Student: One loop in this binding site carries a tryptophan, its bulky ring set between a glycine and an asparagine. It belongs to a DUF3048 domain-containing protein from Bacillota, and our target may be just one domain of it.

The target sequence is: MKKRLYLVIVLFLVLGCSPKPIEEKPDPEDPIVIEDPVVIEEPIVRSVFNGFEYDEDEYEAFSIMIENTAAARPQSGLSLADIVYEIAVDGWNISRFMAIFGTNHPNKVGPVRSARVPFANLQKEWKLPFAHYGSAETGQGDALVILKSINLPIRFDGHKGLNDEFYSRDSARSSPHNAYFNAEKAMVKIPELTYEKRFTFDDISNVDNANVETVTMKYSTINLVKYEYDSTTKKYLRFVNGDPHMDAYTKKQLAITNIIVLHAPHRSVEAAQYVLVDFIGEGKAEYFVNGKHEIGSWLKSSGEAITKFFNSAGEEIVLLPGNTWIQVVHDKIKIEVLPVAQ

The starting minibinder, 92 residues long, is: MSLEEKVEALFEEYKKDARMAIAKLIEELGEIKPEDEIIFYNLVLHSKSTLEEILMDAEDMGLKLTKEEKKEILEDFYEEMIKELKKLGVIK

Here is the predicted structure of the unmutated complex.
């Protein structure tokens, strides 16, 4: 009679067709009286770039110069970057991005433009594989001399036919807004490297007390950045000049988990042609994380040192797992915060 | 069309685009105040850097320019655009 009953009973035991005289007694259905074993869960090993679970030591990471003029928007691939720096460039009215990809390798990233000194100086800290299309080469604005002085793993300069196999031109755009990098193809040249931890990440998304509705940064009359907090996704939607800032690769609006505002001295050189940023020292930092605004500080003891970010109590800032945008601002950029209506 | 002719066409199209960017900035500002002059100088400086990158793309296509020739092209463009700004009355 099988019923079994199925039971389960039988189960174990309970199907004793052993030729040995071992009777499997089916009494083991006594509940194990456990004190629930203290399951010590292993700490989550997190990506140094985005704080998501990543249990490997090495990354095929790269960085890339991305244009931010109206002619370049929508750009391709920014939504897949883990870290993005925005910095004012030549003539102050326009910014440029350096985007850092820890694990994503999109086949079309750009438009790729020339390197500038502030981004070359950040490579002293990061030492990442670095894609750029030419560089400024004049006087105190010479980014190429800086890049050549750094022991970068690889430099994917697209100028003069260098690295042509990794670049393409989009026929829908005009020069110089039309060069794109194929990071997927470039993976054959990107080494697996270790990178030092730069942020503390923790999943604090379970705390629901957001107090920021929007934050606005006016880089110039033609580069007005706005972030709108979406409490449902716990991300900031990016706008430029009143329009949603779209990513052509994903067809979606850029959504940012963590915003760091890095206040640093800026100056111009070479008859005001080029913008320089002083990243060494200390200054004010502002954080927009989990819909909250916090004011603290940053510290960078040398060109090669990791930039450290502290809260108002002098403790290391805690970020959510996700992408981080670092808005580098000078003293004429007004940061305006609209709180959630009470 | 020869390489030189293609490059000249790119320069003329870019000059047209730079003039349109100036006109759009005038429209967005409305009343132009003395403190607004720097915004126009900054626009011309950025446009000069964009032209430098257009020259790099032309070199990648096989155009041969000396450093002196590139410098002259960029300075001539800057002077032309500054004359345009003065003619429009947005700078002194």
């Amino acid at each position: 009679m099988k019923k079994r009953l199925y039971l389960v009973i039988v189960l174990f035991l309970v199907l004793g067709c052993s030729p040995k005289p071992i009777e499997e007694k089916p009494d083991p259905e006594d509940p194990i009286v456990i004190e629930d074993p203290v399951v010590i869960e292993e700490p989550i090993v997190r990506s140094v770039f985005n704080g998501f679970e990543y249990d490997e030591d090495e990354y095929e990471a790269f960085s890339i110069m991305i244009e931010n003029t109206a002619a370049a928007r929508p750009q391709s691939g920014l939504s897949l970057a883990d870290i993005v720096y925005e910095i004012a460039v030549d003539g102050w009215n326009i910014s440029r991005f350096m985007a850092i990809f820890g694990t994503n390798h999109p086949n079309k990233v750009g438009p790729v433009r020339s390197a500038r000194v502030p981004f070359a100086n950040l490579q002293k800290e990061w030492k990442l594989p670095f894609a750029h299309y030419g560089s400024a080469e004049t006087g105190q604005g010479d980014a190429l001399v800086i890049l050549k002085s750094i022991n970068l793993p690889i430099r994917f300069d697209g100028h003069k036919g260098l690295n042509d196999e990794f670049y393409s031109r989009d026929s829908a755009r005009s020069s110089p807004h039309n060069a794109y990098f194929n990071a997927e193809k470039a993976m054959v040249k990107i080494p697996e490297l270790t990178y030092e931890k730069r942020f503390t990440f923790d999943d604090i998304s379970n705390v629901d007390n957001a107090n920021v509705e929007t934050v606005t940064m006016k880089y110039s009359t033609i580069n007005l950045v706005k972030y709108e907090y979406d409490s449902t996704t716990k991300k900031y939607l990016r706008f430029v000049n009143g329009d949603p800032h779209m990513d052509a690769y994903t067809k979606k609006q850029l959504a940012i988990t963590n915003i760091i505002v890095l206040h640093a001295p800026h100056r111009s050189v070479e008859a005001a042609q080029y913008v320089l940023v002083d990243f060494i020292g200390e200054g004010k930092a502002e954080y927009f994380v989990n819909g909250k605004h916090e004011i603290g500080s940053w510290l960078k003891s040398s060109g090669e040192a990791i930039t450290k970010f502290f809260n108002s109590a002098g403790e290391e800032i805690v970020l959510l797992p996700g992408n981080t945008w670092i808005q580098v601002v000078h003293d004429k950029i007004k940061i305006e915060v609209l709180p959630v209506a009470q | 069309m020869s390489l030189e002719e293609k490059v000249e066409a790119l320069f003329e199209e870019y000059k047209k685009d730079a003039r349109m960017a100036i006109a759009k900035l005038i429209e967005e500002l409305g009343e132009i105040k003395p403190e607004d002059e720097i915004i126009f100088y900054n626009l011309v400086l950025h446009s000069k850097s964009t032209l430098e990158e257009i020259l790099m793309d032309a070199e990648d296509m096989g155009l041969k320019l000396t450093k002196e020739e590139k410098k002259e092209i960029l300075e001539d463009f800057y002077e032309e655009m500054i004359k345009e700004l003065k003619k429009l009355g947005v700078i002194k």

How do they meet?

Tutor: Every structure and outcome here is a model's prediction, plausible but unverified by measurement. The binder lays its second helix across the site. Its Asn42 touches that tryptophan, the target's Trp92, while its Glu53 forms salt bridges with the target's Arg96, Arg113 and Arg116. We compare each variant with the baseline, the best design so far.

Student: Is swapping the binder's His46 to Gln and Ile54 to Val an upgrade or a downgrade?

Tutor: A predicted upgrade, and it becomes the baseline. Both residues, on the second helix, keep their target partners: Gln46 rests against Ile94, and the smaller Val54 against Pro176. Elsewhere, the binder's Glu52 gains a hydrogen bond to the target's Tyr274, though Ile39 loses its backbone bond to the target's Asn93 and Glu53 nears the like-charged Asp90. The helix may sit better overall, but neither swap can take sole credit.

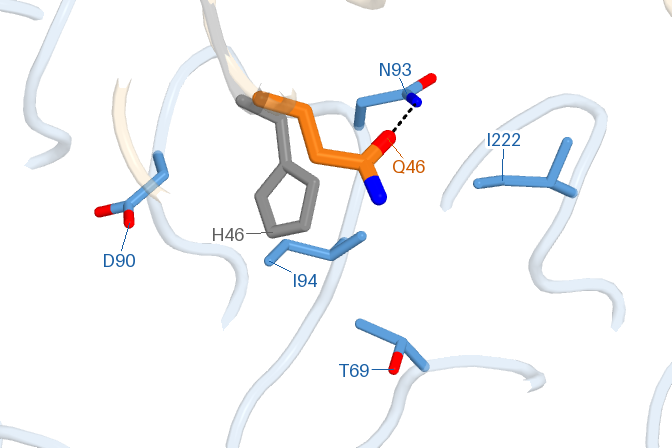
His46 to Gln near the target's Asn93 and Ile94, with the old side chain gray, the new one orange and target residues blue. The close-ups each come from a single predicted structure, whose polar contacts are dashed; only those that persist from model to model count as bonds in the text.

Student: Following Asn42 to Asp and Ser49 to Ala, how does the binder compare?

Tutor: It is predicted to bind worse. Asn42 hydrogen-bonds to the backbone of the target's Gly91, and Ser49 to the target's Asp90 and Gln273. The replacements still touch the target but make none of those bonds. Alanine has no hydroxyl, and aspartate brings negative charge toward the loop holding Asp90, so either could be responsible.

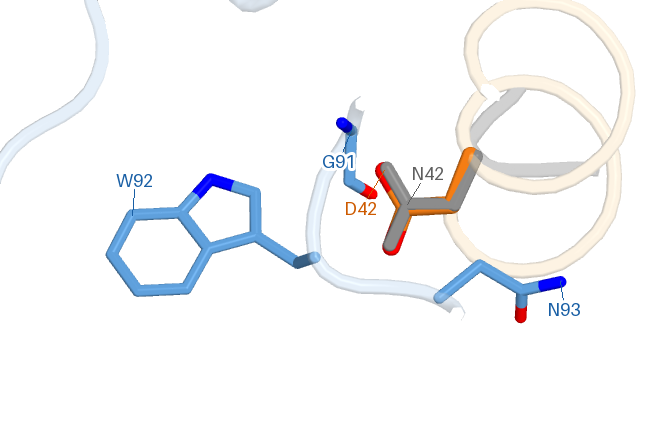
Asn42 to Asp beside the target's Gly91, Trp92 and Asn93.

Student: Imagine changing only Ser47 to Tyr. How would affinity compare?

Tutor: The predicted affinity is higher, so Tyr47 joins Gln46 and Val54 in the baseline. Neither residue at this second-helix position makes steady contact with the target. However, Tyr14 on the binder's first helix now meets the target's Pro176 and hydrogen-bonds to His177. The new ring may influence how the helices sit together, but that is only an inference.

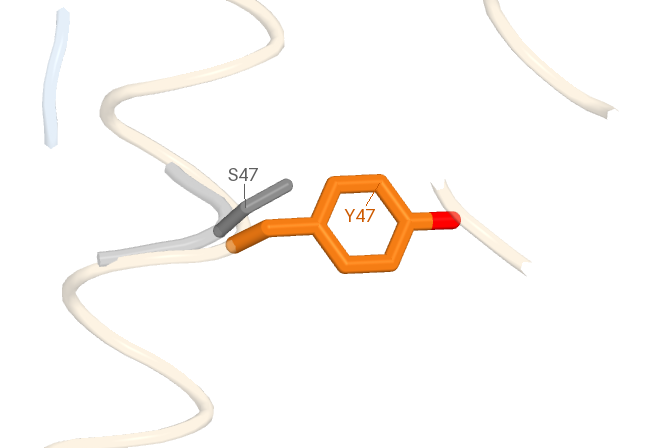
Ser47 to Tyr, with no target residue close enough to be drawn.

Student: Could Lys6 to Gln with Met56 to Arg boost binding?

Tutor: No, it is predicted to reduce binding sharply. Position 6, on the first helix, has no steady target contact either way. Met56 lies against the target's Gly134 and His159. Arginine keeps His159 and bonds to the backbone of Ser135, but gives up Gly134, and the binder's Tyr14 loses its contacts. That patch may prefer a nonpolar chain to a charge, though the swaps aren't separated.

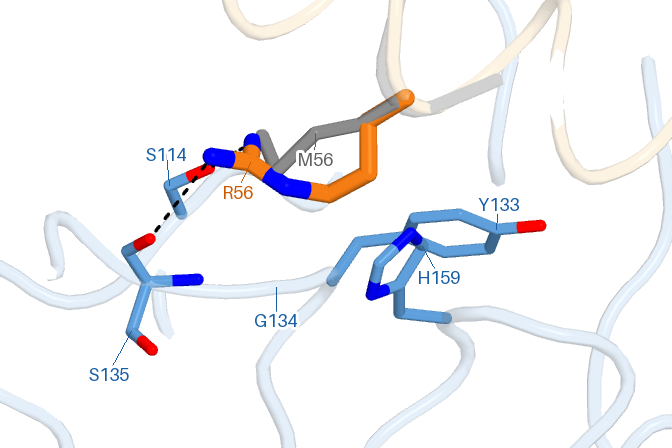
Met56 to Arg near the target's Gly134, Ser135 and His159.

Student: Is the variant with Tyr14 to Trp and Leu45 to Gln worth pursuing?

Tutor: No, its predicted binding is far worse. Tryptophan keeps the target's Pro176 but loses the hydrogen bonds to His177 and the Ser175 backbone. On the second helix, Leu45 nestles against the target's Gly91, Ala272 and Gln273. Glutamine shifts toward Ala271 and bonds to its backbone, giving up Gly91 and the backbone bond to Gln273. A polar amide may be a poor substitute there, but the larger ring could also contribute.

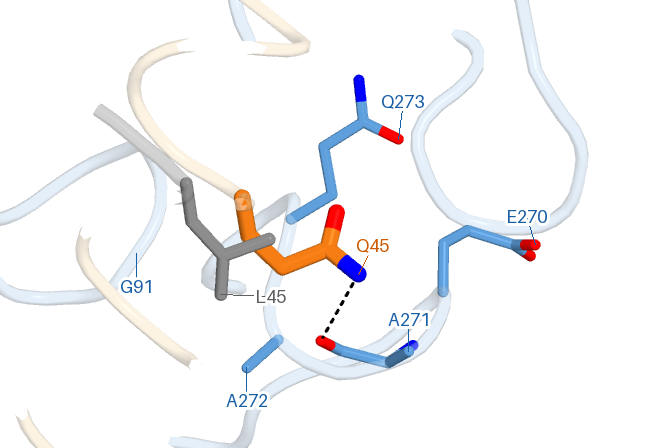
Leu45 to Gln near the target's Gly91, Ala271, Ala272 and Gln273.

Student: What about Lys6 to Gln with Asn42 to Phe: upgrade or downgrade?

Tutor: A large predicted downgrade. Gln6 again has no steady target contact. Phe42 touches the target's Gly91 and Trp92 but cannot hydrogen-bond to the Gly91 backbone, and the binder's Tyr14 comes away from the target's loop. The pair alone can't show which swap costs more.

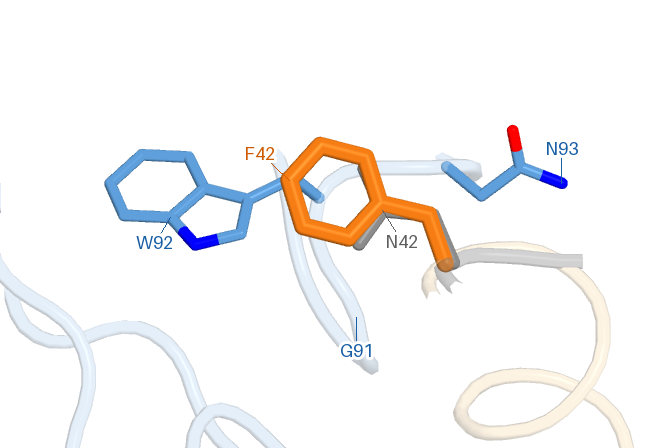
Asn42 to Phe beside the target's Gly91, Trp92 and Asn93.

Student: Then how does the binder compare after Asn42 to Phe alone?

Tutor: It is expected to bind worse than the baseline, though less severely. The ring spreads over the target's Gly91, Trp92 and Asn93, but the bond to Gly91 goes, as do the binder's Tyr14 contacts. Despite its tryptophan, this loop seems to prefer a polar neighbor. The milder loss also suggests that Gln6 adds a cost of its own.

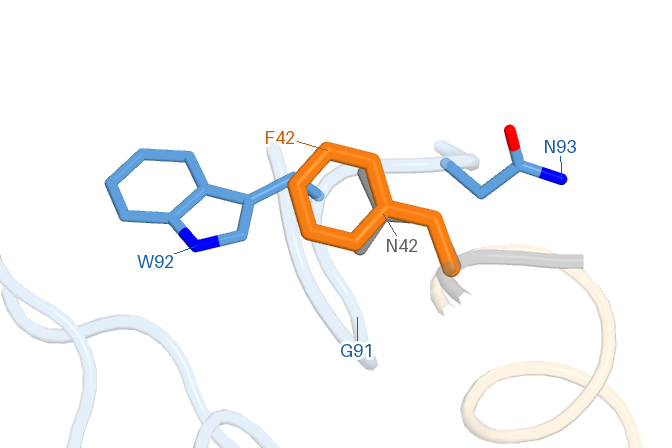
Asn42 to Phe as a single swap, with the target's Gly91, Trp92 and Asn93.

Student: Suppose the only difference is Glu52 to Gln. What happens to affinity?

Tutor: It is predicted to stay roughly unchanged, so the baseline keeps Glu52. Both side chains reach from the second helix to hydrogen-bond with the target's Tyr274. An amide can do that as well as a carboxylate, so the charge appears unnecessary.

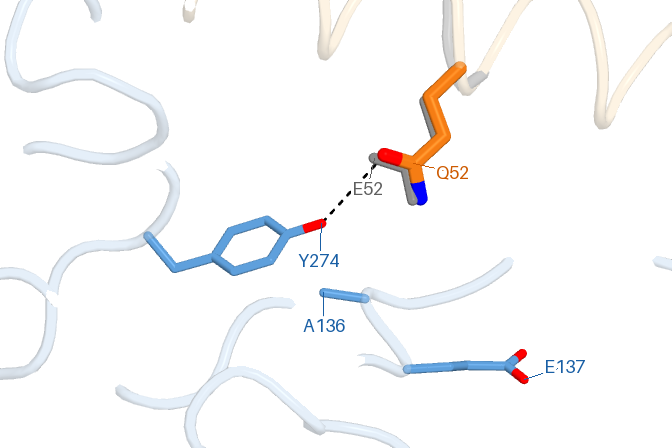
Glu52 to Gln near the target's Ala136, Glu137 and Tyr274.

Student: Could Asp36 to Asn with Asn42 to Phe strengthen binding?

Tutor: No, much weaker binding is expected. Position 36, on the second helix, makes no steady target contact in either form. Phe42 again trades the bond to the target's Gly91 for contact with Trp92, and the binder's Tyr14 loses its bond to His177. The drop exceeds that for Phe42 alone, hinting at a cost from Asn36 that its contacts don't explain.

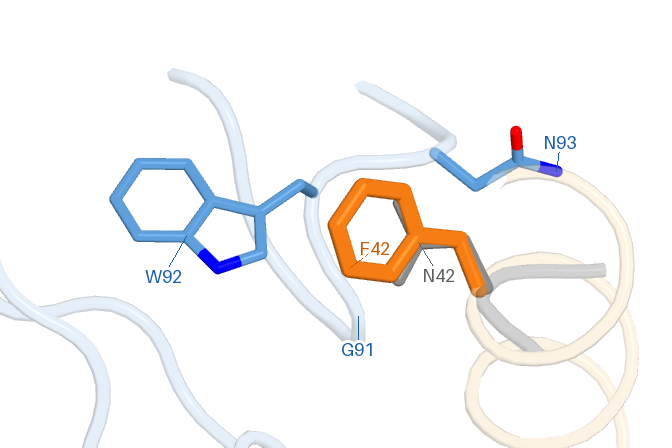
Asn42 to Phe, in the variant with Asn36, beside the target's Gly91, Trp92 and Asn93.

Student: Is Thr50 to Ala worth pursuing?

Tutor: No, it is predicted to bind far worse. Thr50, in the middle of the second helix, sits against the target's Pro176, whereas alanine only grazes Pro176 and Arg113. The binder's Leu45 also loses its backbone bond to the target's Gln273. Threonine's branched side chain probably fills space against the proline ring that a lone methyl leaves empty.

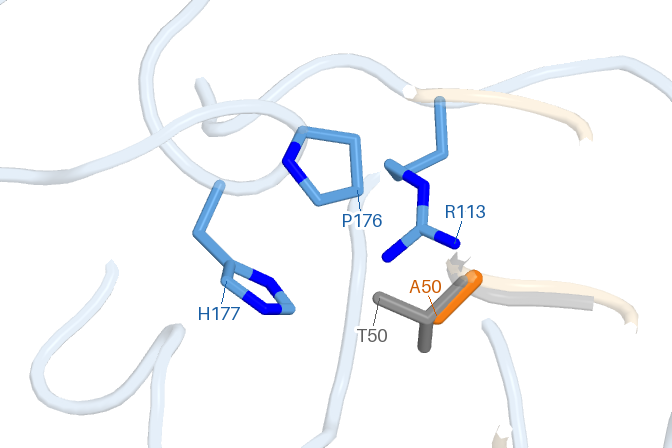
Thr50 to Ala near the target's Arg113, Pro176 and His177.

Student: Is Tyr14 to Phe an upgrade or a downgrade?

Tutor: Neither; the prediction is a sideways move, and Tyr14 stays. Without the hydroxyl, the ring has no steady contact with the target's Ser175, Pro176 or His177. Those contacts therefore look dispensable, and their loss is unlikely to explain the earlier declines by itself.

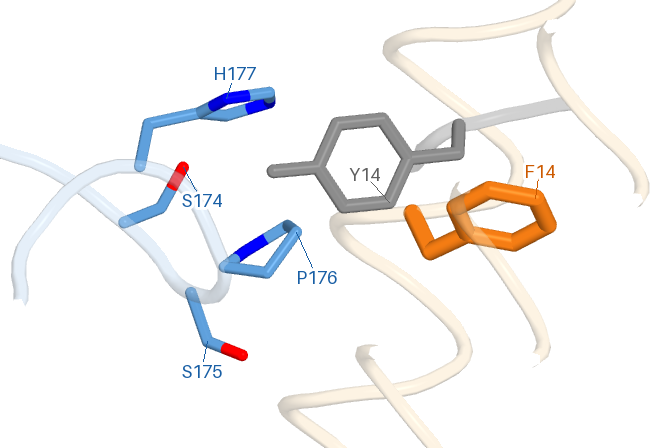
Tyr14 to Phe near the target's Ser175, Pro176 and His177.

Student: Following Tyr14 to Phe together with Asn42 to Gln, how does it compare?

Tutor: Predicted binding is comparable, so the baseline stands. Phe14 again lacks steady contact. Gln42 touches the target's Gly91 and Asn93 without the backbone hydrogen bond, and the binder's Ser49 loses its bond to Asp90. So neither bond seems essential, and position 42 may mainly need a neutral amide.

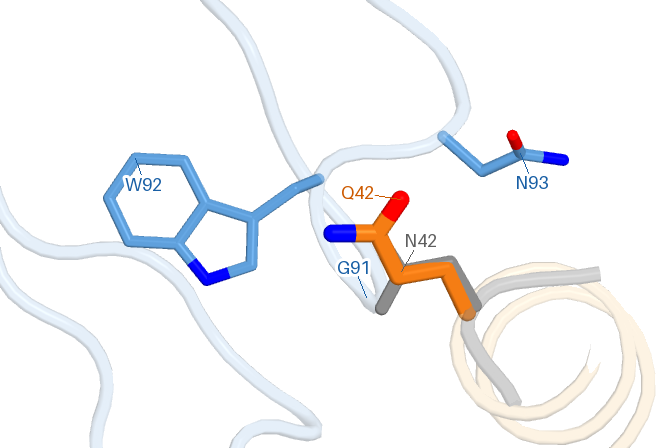
Asn42 to Gln beside the target's Gly91, Trp92 and Asn93.

Student: Picture Leu45 to Gln with Gln46 to Tyr. How would affinity change?

Tutor: The computed affinity is lower. Gln45 retains only the target's Ala272. In this baseline Gln46 hydrogen-bonds to the target's Asn93; tyrosine gives that up, bonds to Arg96 and touches Thr69, Val89, Asp90 and Ile94. The binder's Ser49 also loses its bond to Gln273. Both variants carrying Gln45 decline, which points toward keeping leucine, though neither isolates it.

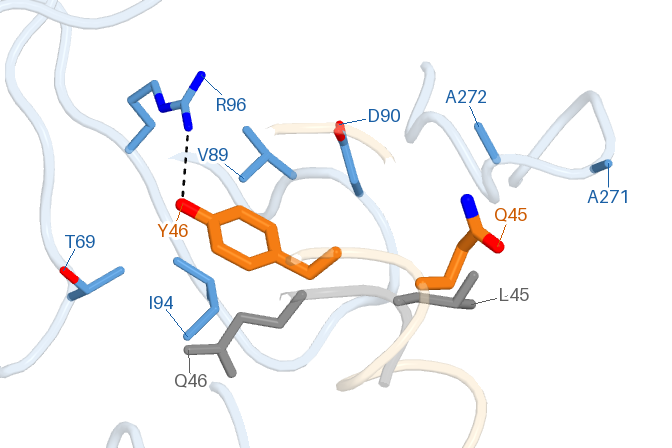
Gln46 to Tyr and Leu45 to Gln, with target residues including Asp90, Ile94, Arg96 and Ala272.

Student: Could Glu59 to Asn improve binding?

Tutor: No, it is expected to weaken binding greatly. Glu59, on the second helix, only brushes the target's His159, and asparagine has no steady contact. The binder's Glu53 and Asp57 also lose close packing with the target's Arg113 and Arg169, respectively. These changes hardly explain so large a drop; asparagine's poorer fit in helices, or the lost charge, might contribute.

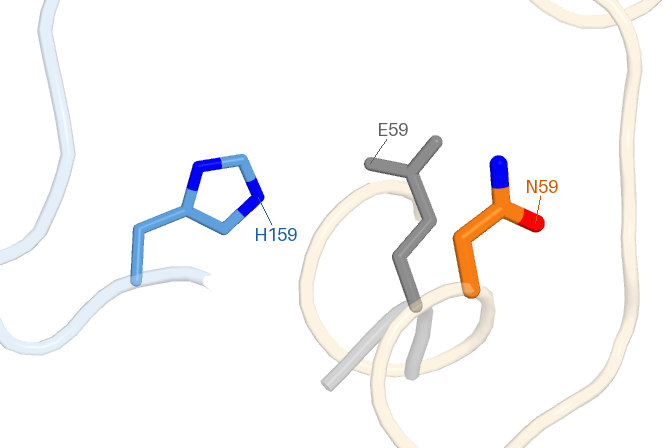
Glu59 to Asn near the target's His159.

Student: Is Glu13 to Tyr worth pursuing?

Tutor: Not for binding, which is predicted to be about the same. Neither side chain at this first-helix position steadily touches the target, which probably explains why such different chemistry is tolerated. Glu13 stays.

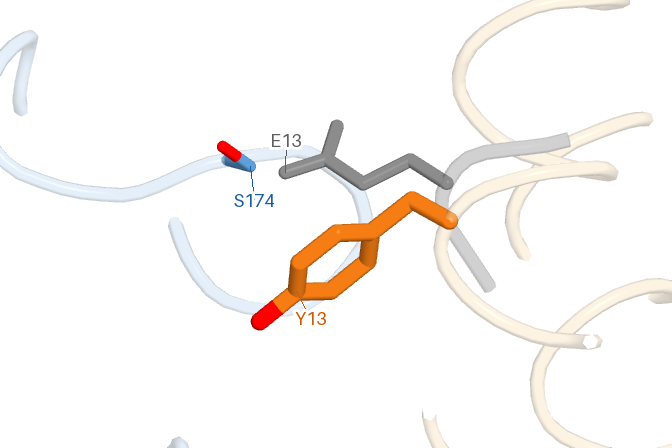
Glu13 to Tyr near the target's Ser174.

Student: And Asn42 to Arg: upgrade or downgrade?

Tutor: A predicted downgrade. Arginine lies against the target's Gly91 and Trp92 but lacks the backbone hydrogen bond. Since glutamine is tolerated without that bond, arginine's length or charge is the likelier problem.

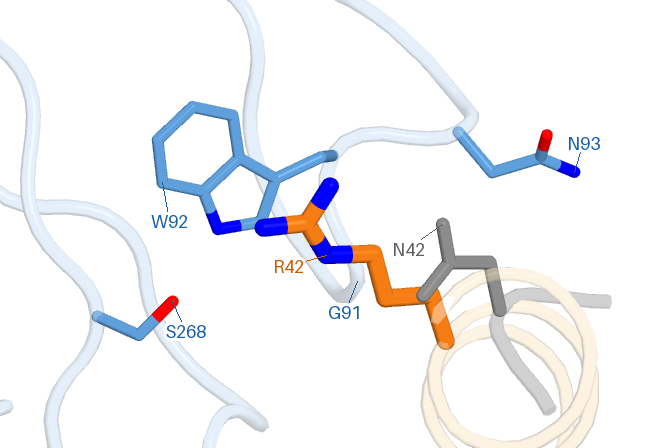
Asn42 to Arg near the target's Gly91, Trp92, Asn93 and Ser268.

Student: Following Gln46 to Val and Met56 to Thr, how does the binder compare?

Tutor: It is modelled to bind far worse. Val46 keeps the target's Ile94 but cannot hydrogen-bond to Asn93, and Thr56 keeps His159 but loses Gly134. Both are shorter and branch near the backbone, which may cost reach and helix stability. Their separate shares are unknown.

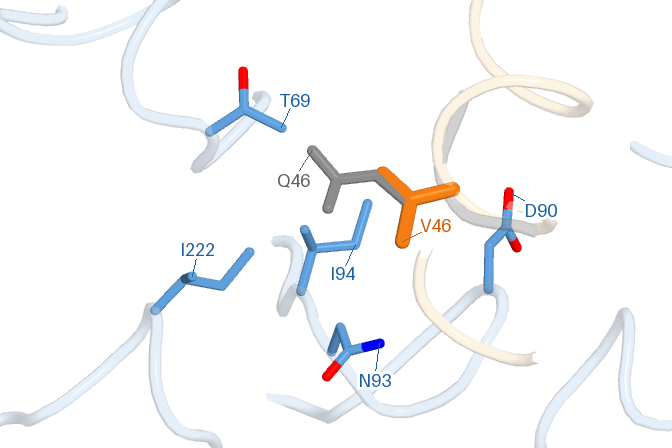
Gln46 to Val near the target's Asn93 and Ile94.

Student: Which design comes out best overall?

Tutor: The one carrying His46 to Gln, Ser47 to Tyr and Ile54 to Val. It has a confidently modelled interface and is predicted to bind far better than the start.

Its sequence is: MSLEEKVEALFEEYKKDARMAIAKLIEELGEIKPEDEIIFYNLVLQYKSTLEEVLMDAEDMGLKLTKEEKKEILEDFYEEMIKELKKLGVIK

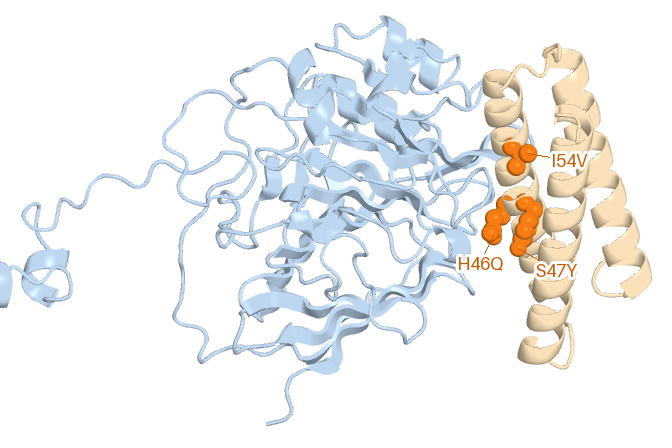
The whole final complex, with the target pale blue, the binder pale orange and side chains that differ from the start as orange spheres.

Student: So what does this target want from a binder?

Tutor: The predictions favor a helix that offers acids to the target's arginines: Glu53 to Arg96, Arg113 and Arg116, and Asp57 to Arg169, with Asp60 bonding to Tyr133 and His159. Those are never swapped, so their case rests on contacts alone.

Around them, the model favors Thr50 and Val54 against the target's Pro176, nonpolar Leu45 by Ala272, and long, nonpolar Met56 over Gly134 and His159. Polar partners suit the rest: a neutral amide at 42 beside Gly91, Gln46 by Asn93, Ser49 by Asp90, and an acid or amide at 52 for Tyr274. Of these, only positions 42, 50 and 52 are changed singly. Tyr47 and Glu59 are favored despite little or no target contact, while position 13 accepts tyrosine and position 14 phenylalanine.

The predictions advise against bulk or charge at 42, alanine at 50 and asparagine at 59, and more tentatively against glutamine at 45 and arginine or threonine at 56.